Recognition of a transcriptional regulator by a helical minibinder

The only tryptophan in the target sequence, that of a transcriptional regulator, lies on a helix beside a surface rich in leucine and isoleucine. A helical minibinder of 71 residues is modelled against this surface. All structures and binding outcomes described here come from computation, and none has been measured.

Target sequence: MGEETVDHKALAVCMIDISSDIRRKSLNETGLRPISNGVLEILRVVEGHPGVTVAEVAGRLGRQLSNVSSQLRELVAAGLVTRVKDASDKRYVSLHPTDESRRIKALLEDGWADAIIAASARLLPEEREQIAASLPALQRLASFLSEPEHVSGAAITAGAGTTPPGRNETSPAVPQ

Starting binder: DMSKEELIKIAKRVAKAKNKEELLKLIKYIKKKNPRFGKYMKVFENLVKSSKSFKLIANLLVQVLRRLFRR

Each candidate is made from, and compared with, the best design so far, called the reference. The starting binder is the first reference.

The first candidate carries A15L, F44I, Q63K and R70S. Binder A15, in helix 1, rests on target L32, and F44, in helix 3, on target I104, while Q63 and R70 in helix 4 only graze the target. With these replacements, the binder is predicted to bind less avidly, and the reference stands. The model cannot place the candidate reliably. A lysine near target I35 and L108 may be costly to desolvate, but no single replacement can be blamed.

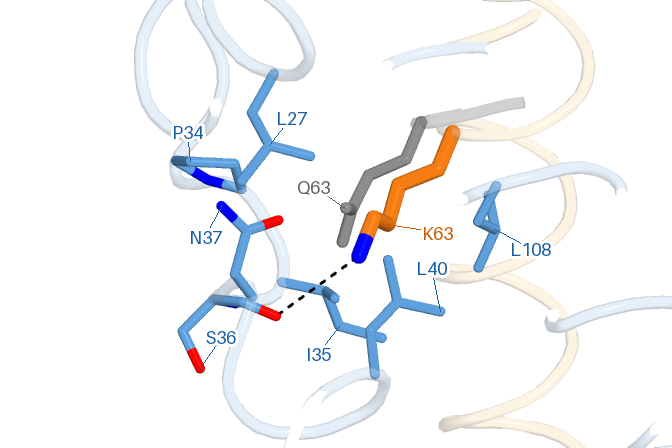
Q63K is shown near target P34, I35, L40 and L108, with the old side chain gray, the new one orange and target residues blue. Only one of the repeated predictions is pictured each time, with dashes for its possible hydrogen bonds; the text goes by what most predictions agree on, which may be fewer bonds.

The next candidate alters helix 3 with Y40R, F44W and L47Y. Binder Y40 lies against target L107, F44 against I104, and L47 against G79, L80 and E100. This mutant is expected to bind less avidly than the reference and is set aside. No dependable complex emerges. The larger rings at 44 and 47 plausibly crowd the face that meets the target.

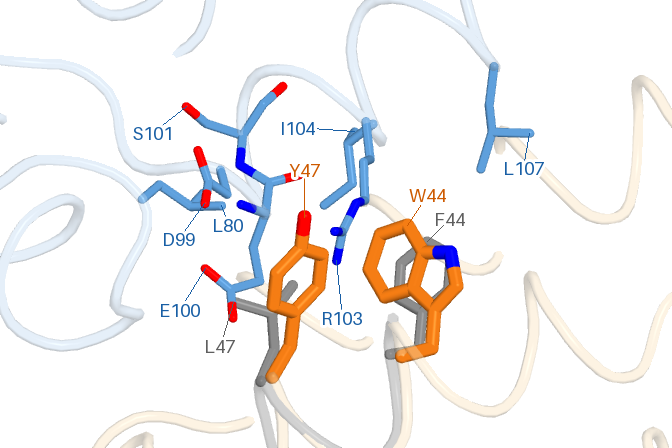
L47Y and F44W are overlaid on the reference pose near target L80, E100, I104 and L107.

I8N, S51M and L60E are tried together. Binder I8 touches target E29, the loop residue S51 touches target A78 and hydrogen-bonds to the A77 backbone, and L60 sits among target I35, L80 and I104. The predicted effect is unfavorable, and the reference is kept. The candidate's position is uncertain. A carboxylate at 60 would give up water for nonpolar neighbors, a likely penalty that is not tested separately.

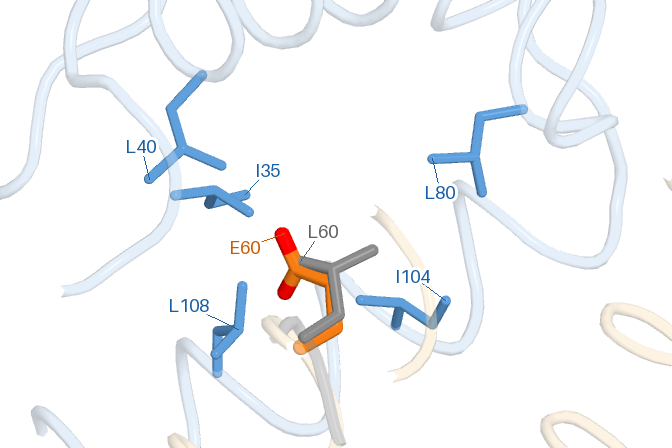
L60E is overlaid on the reference pose among target I35, L80 and I104.

Helix 4 receives Q63F, R66Y, R67H and R70K. Binder Q63 and R70 make only glancing contacts. R66 lies along target S26, E29 and T30, forming a salt bridge with E29, and R67 touches target L108 and G111, hydrogen-bonding to the L108 backbone. The replacements are predicted to leave the binder about as potent as the reference, and none is kept. F63 now meets target L108 and W112, Y66 meets target K25 and S26, and H67 bonds to the target G111 backbone. New packing may offset the lost salt bridge.

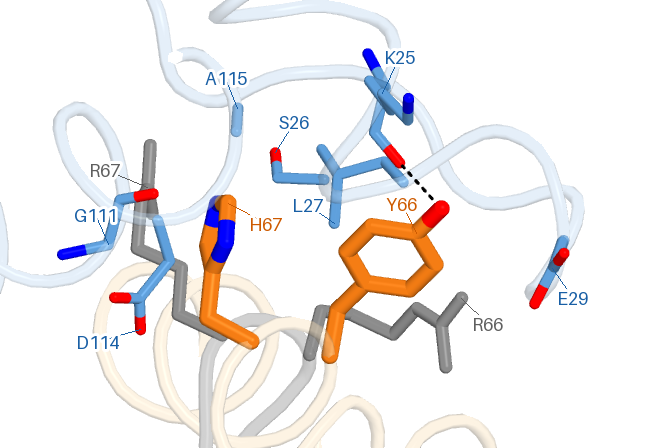
R66Y and R67H are shown with target K25, S26, E29 and G111.

Another candidate combines K25E, V43I, S51A and R66Y. Binder K25, in helix 2, has no lasting contact, while V43 touches target E100, R103 and I104. S51 and R66 make their polar links to target A77 and E29. Our model suggests that this set enhances recognition, and it becomes the reference. I43 keeps the valine's partners, A51 rests on target A78, Y66 covers target S26 and T30, and binder E25 stays out of contact. The lost polar links appear dispensable, perhaps because packing improves, but the credit belongs to the set.

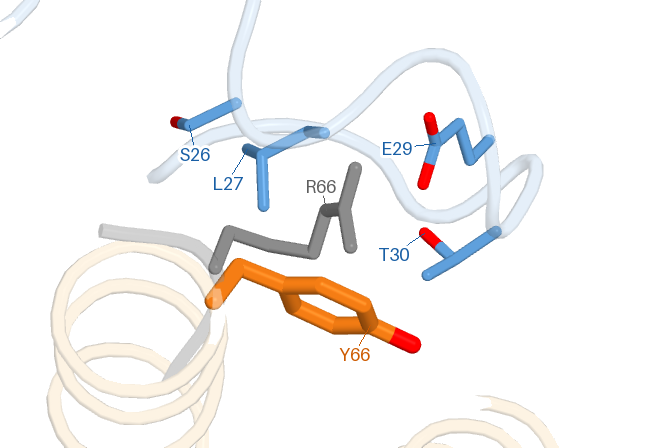
R66Y is shown beside target S26, L27, E29 and T30.

L56F, I57T, Q63I and Y66K all fall in helix 4. Binder L56 nestles among target I35, V39, L75, A78 and L80. I57 touches target A78, Q63 now touches L27 and I35, and Y66 lies on S26 and T30. Computed against the reference, the outcome is negative, and the set is dropped. The model settles on no clear arrangement. Phenylalanine may fit poorly in the leucine's hollow, while threonine and lysine give up branched or aromatic nonpolar surface.

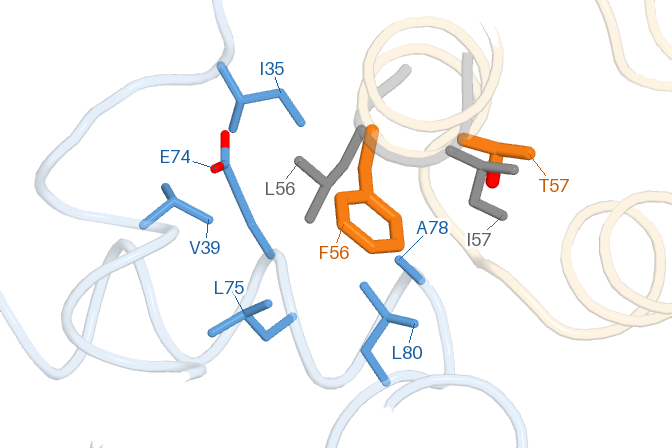
L56F and I57T are overlaid on the reference pose near target V39, L75, A78 and L80.

The following candidate carries L47A, N59D and R67H. Binder L47 touches target G79, L80 and E100, N59 touches target I35, and R67 bonds to the target L108 backbone. With these replacements, the modelled binder may well bind more avidly, and it becomes the reference. A47 retains only target E100, D59 stays on I35, and H67 bonds to the G111 backbone. Binder K12 and V64 gain target L32 and L108 respectively, although other contacts lapse, including that of binder I43 with target I104. Shorter side chains at 47 and 67 may let the helices settle differently, but their separate effects are unknown.

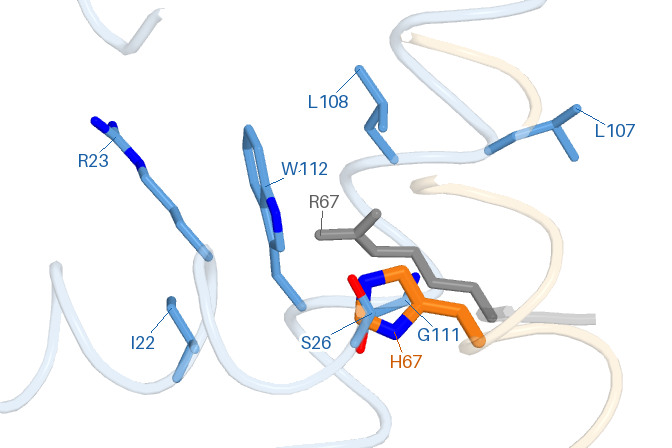
R67H is shown with target L108, G111 and W112.

L56I alone changes the branching of the binder leucine that sits among target I35, V39, L75, A78 and L80. The mutant is expected to bind about as the reference does, so leucine stays. I56 touches target E74 and L75, while binder Y66 gains target L27 and T30. The site seems to tolerate another aliphatic residue of the same size.

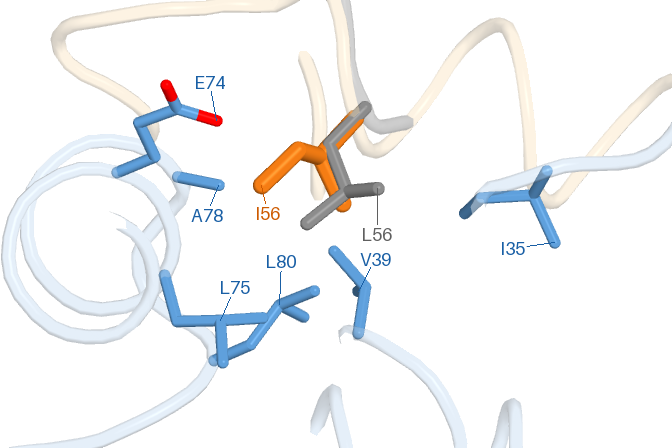
L56I is shown among target I35, V39, E74, L75 and A78.

Y40W, K52P, L56Y and H67L come as a group. Binder Y40 touches target L107, the K52 backbone bonds to that of target A77, L56 fills its hollow, and H67 bonds to target G111. The predicted effect on binding is unfavorable, and the reference is unchanged. W40 spreads over target R103, I104 and L107, and Y56 bonds to the target E74 backbone. However, P52 and L67 lose their predecessors' hydrogen bonds, and binder K39 approaches the like charge of target R103. These costs may outweigh the new contacts, as proline has no backbone NH and leucine no polar side-chain group.

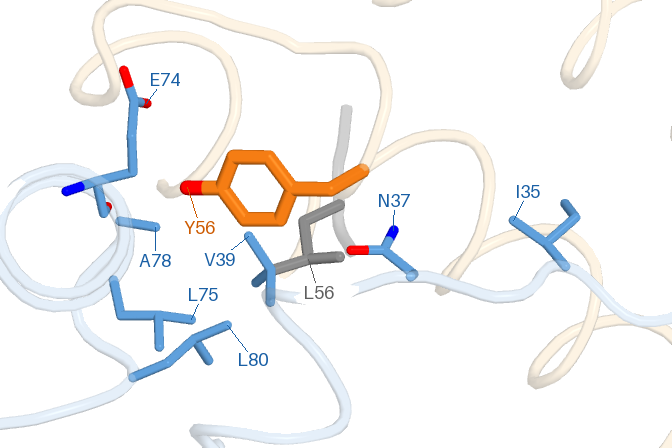
L56Y is shown with target V39, E74 and L75.

I8L, F44D, S53A and R70K are spread along the binder. I8 now touches target T30, F44 covers target I104, S53 pairs backbones with target A77, and R70 lies near the like charge of target K25. The replacements are predicted to render the binder less potent and are discarded. The binder shifts, with L8 touching target E29 and T30, A53 moving to E74, and D44 merely brushing A77. Exchanging the ring on target I104 for a charge is a likely cause, though not an isolated one.

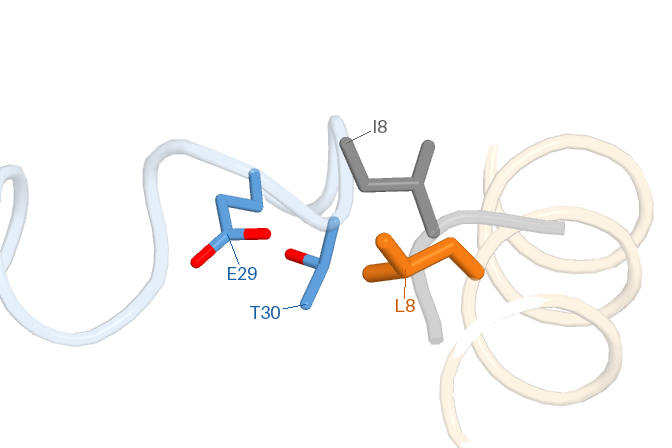
I8L is shown beside target E29 and T30.

I57W enlarges a helix 4 residue that rests on target A78. Our model suggests that it hinders recognition, so isoleucine remains. W57 bonds to the target A78 backbone and reaches L80, E100 and I104, but binder A47 loses target E100 and binder V64 loses target L108. The indole may win its own contacts by disturbing the fit of its neighbors.

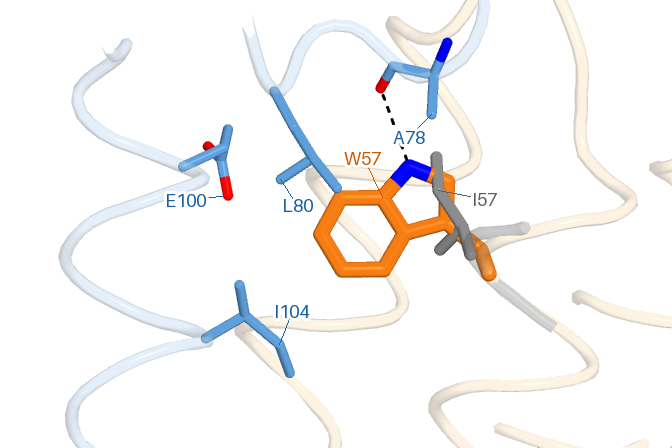
I57W is shown with target A78, L80, E100 and I104.

Y40E puts an acid in helix 3 where tyrosine lies against target L107. Computed against the reference, the outcome is positive, and E40 is carried forward. The glutamate still touches target L107, so the contacts do not explain the gain. A negative charge might suit the neighborhood of target R103, although no salt bridge appears.

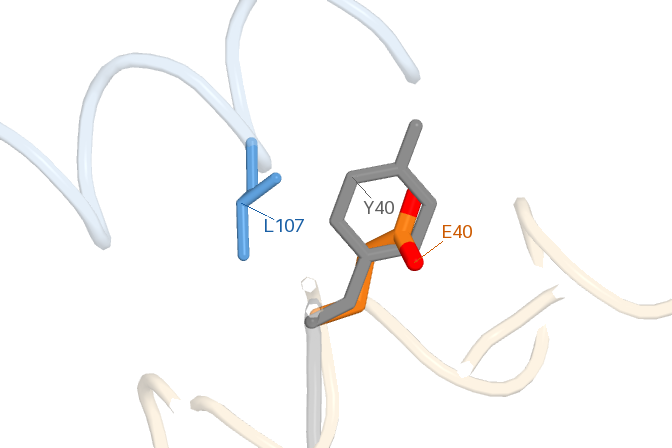
Y40E is shown against target L107.

A51L lengthens the binder loop residue that touches target A78. With A51L, the binder is predicted to bind far less avidly, and alanine is retained. L51 still touches target A78, and binder I57 gains target L80, so the contacts leave this large loss unexplained. The loop may have room only for a small side chain, a reading consistent with the earlier candidates bearing methionine and alanine here.

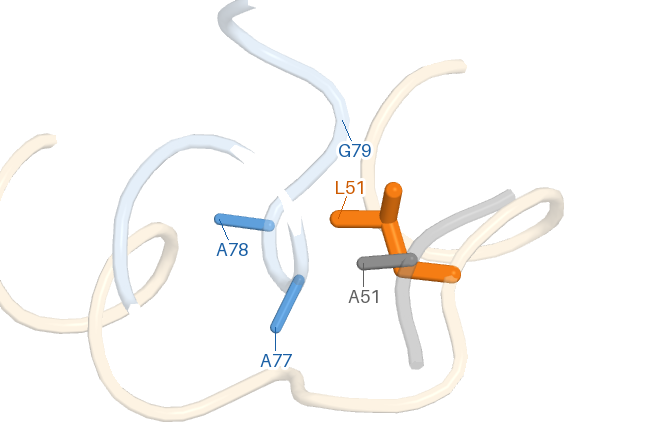
A51L is shown beside target A77, A78 and G79.

R70K exchanges basic residues at the end of helix 4, where the arginine just brushes target K25. The mutant is expected to bind much as the reference does, and arginine stays. K70 only skims target E29. A conservative change at so peripheral a position probably has little to disturb.

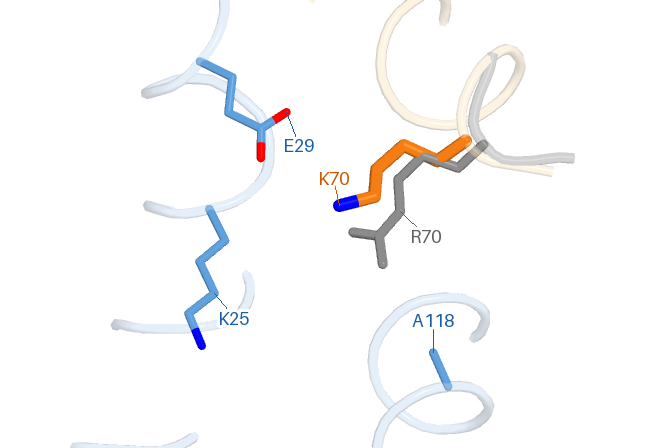
R70K is shown with target K25, E29 and A118.

I43F introduces a ring in helix 3, where isoleucine now lies against target R103 and L107. The predicted effect is strongly unfavorable, and the reference holds. F43 keeps target R103 but loses L107, binder A47 leaves target E100, and binder Q63 picks up target P34. Since valine and isoleucine are both accommodated, the position probably needs a compact side chain to seat the helix.

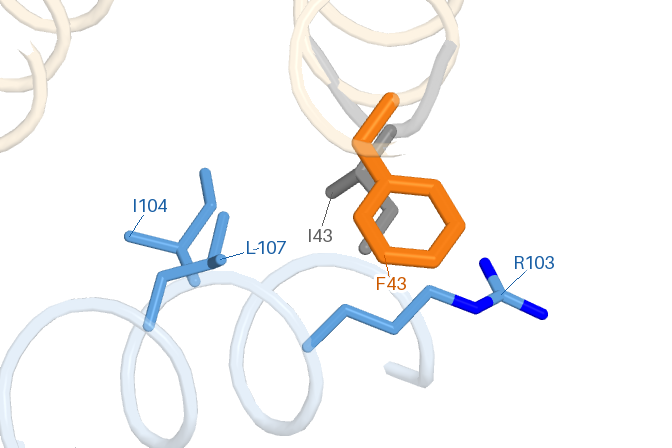
I43F is shown with target R103, I104 and L107.

A15Q places a longer, polar side chain in helix 1, where alanine touches target L32. It is predicted to render the binder more potent, and the candidate becomes the reference. Q15 lies against target R33 and hydrogen-bonds to its backbone. Binder D59 gains a salt bridge with that arginine and binder A11 meets target L32, while the bridge from binder K4 to target E29 is lost. The amide likely helps secure this target loop through a bond that the leucine tried earlier could not offer.

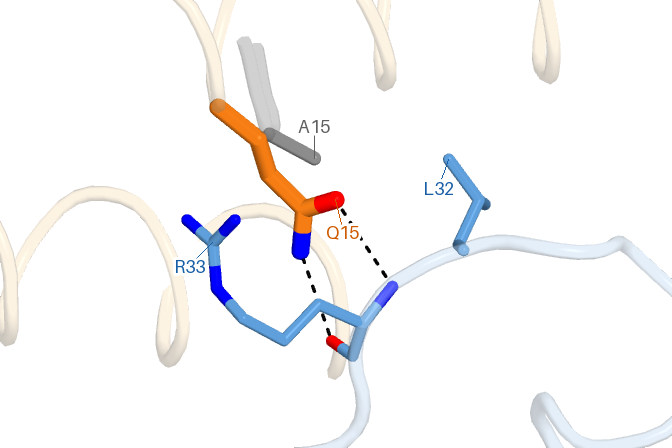
A15Q is shown beside target L32 and R33.

This candidate is the best overall and is predicted to bind far better than the starting design. It carries A15Q, K25E, Y40E, V43I, L47A, S51A, N59D, R66Y and R67H.

Final binder: DMSKEELIKIAKRVQKAKNKEELLELIKYIKKKNPRFGKEMKIFENAVKSAKSFKLIADLLVQVLYHLFRR

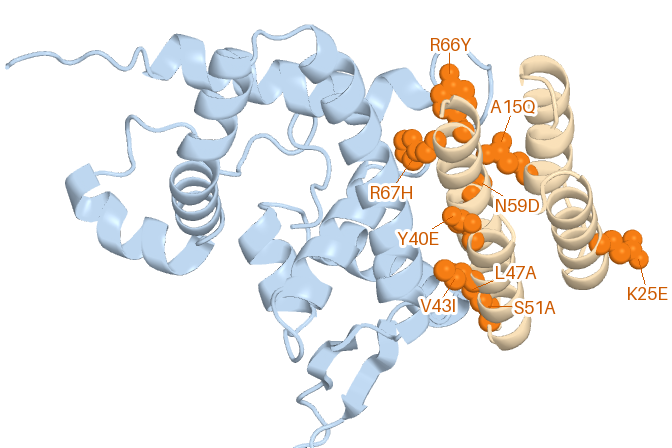
The final complex is shown with the target pale blue, the binder pale orange and the side chains that differ from the start as orange spheres.

The predictions favor a nonpolar center with closely matched side-chain sizes. Binder L56, I57, L60 and V64 cover the target surface that includes I35, L75, A78, I104 and L108, supported by F44 on target I104 and a compact I43 on target R103 and L107. Isoleucine serves about as well as leucine at 56. In the binder loop, a small residue is favored at 51, beside the backbone bonds from K52 and S53 to target A77.

Around this center, the predictions favor polar side chains. Glutamine at binder position 15 and glutamate at 40 each help on their own, whereas D59, Y66 and H67 are supported only as members of groups. The clearest things to avoid are added bulk at binder positions 43, 51 and 57. Charges at 44 and 60 and rings at 56 are also suspect, on the weaker evidence of combined replacements.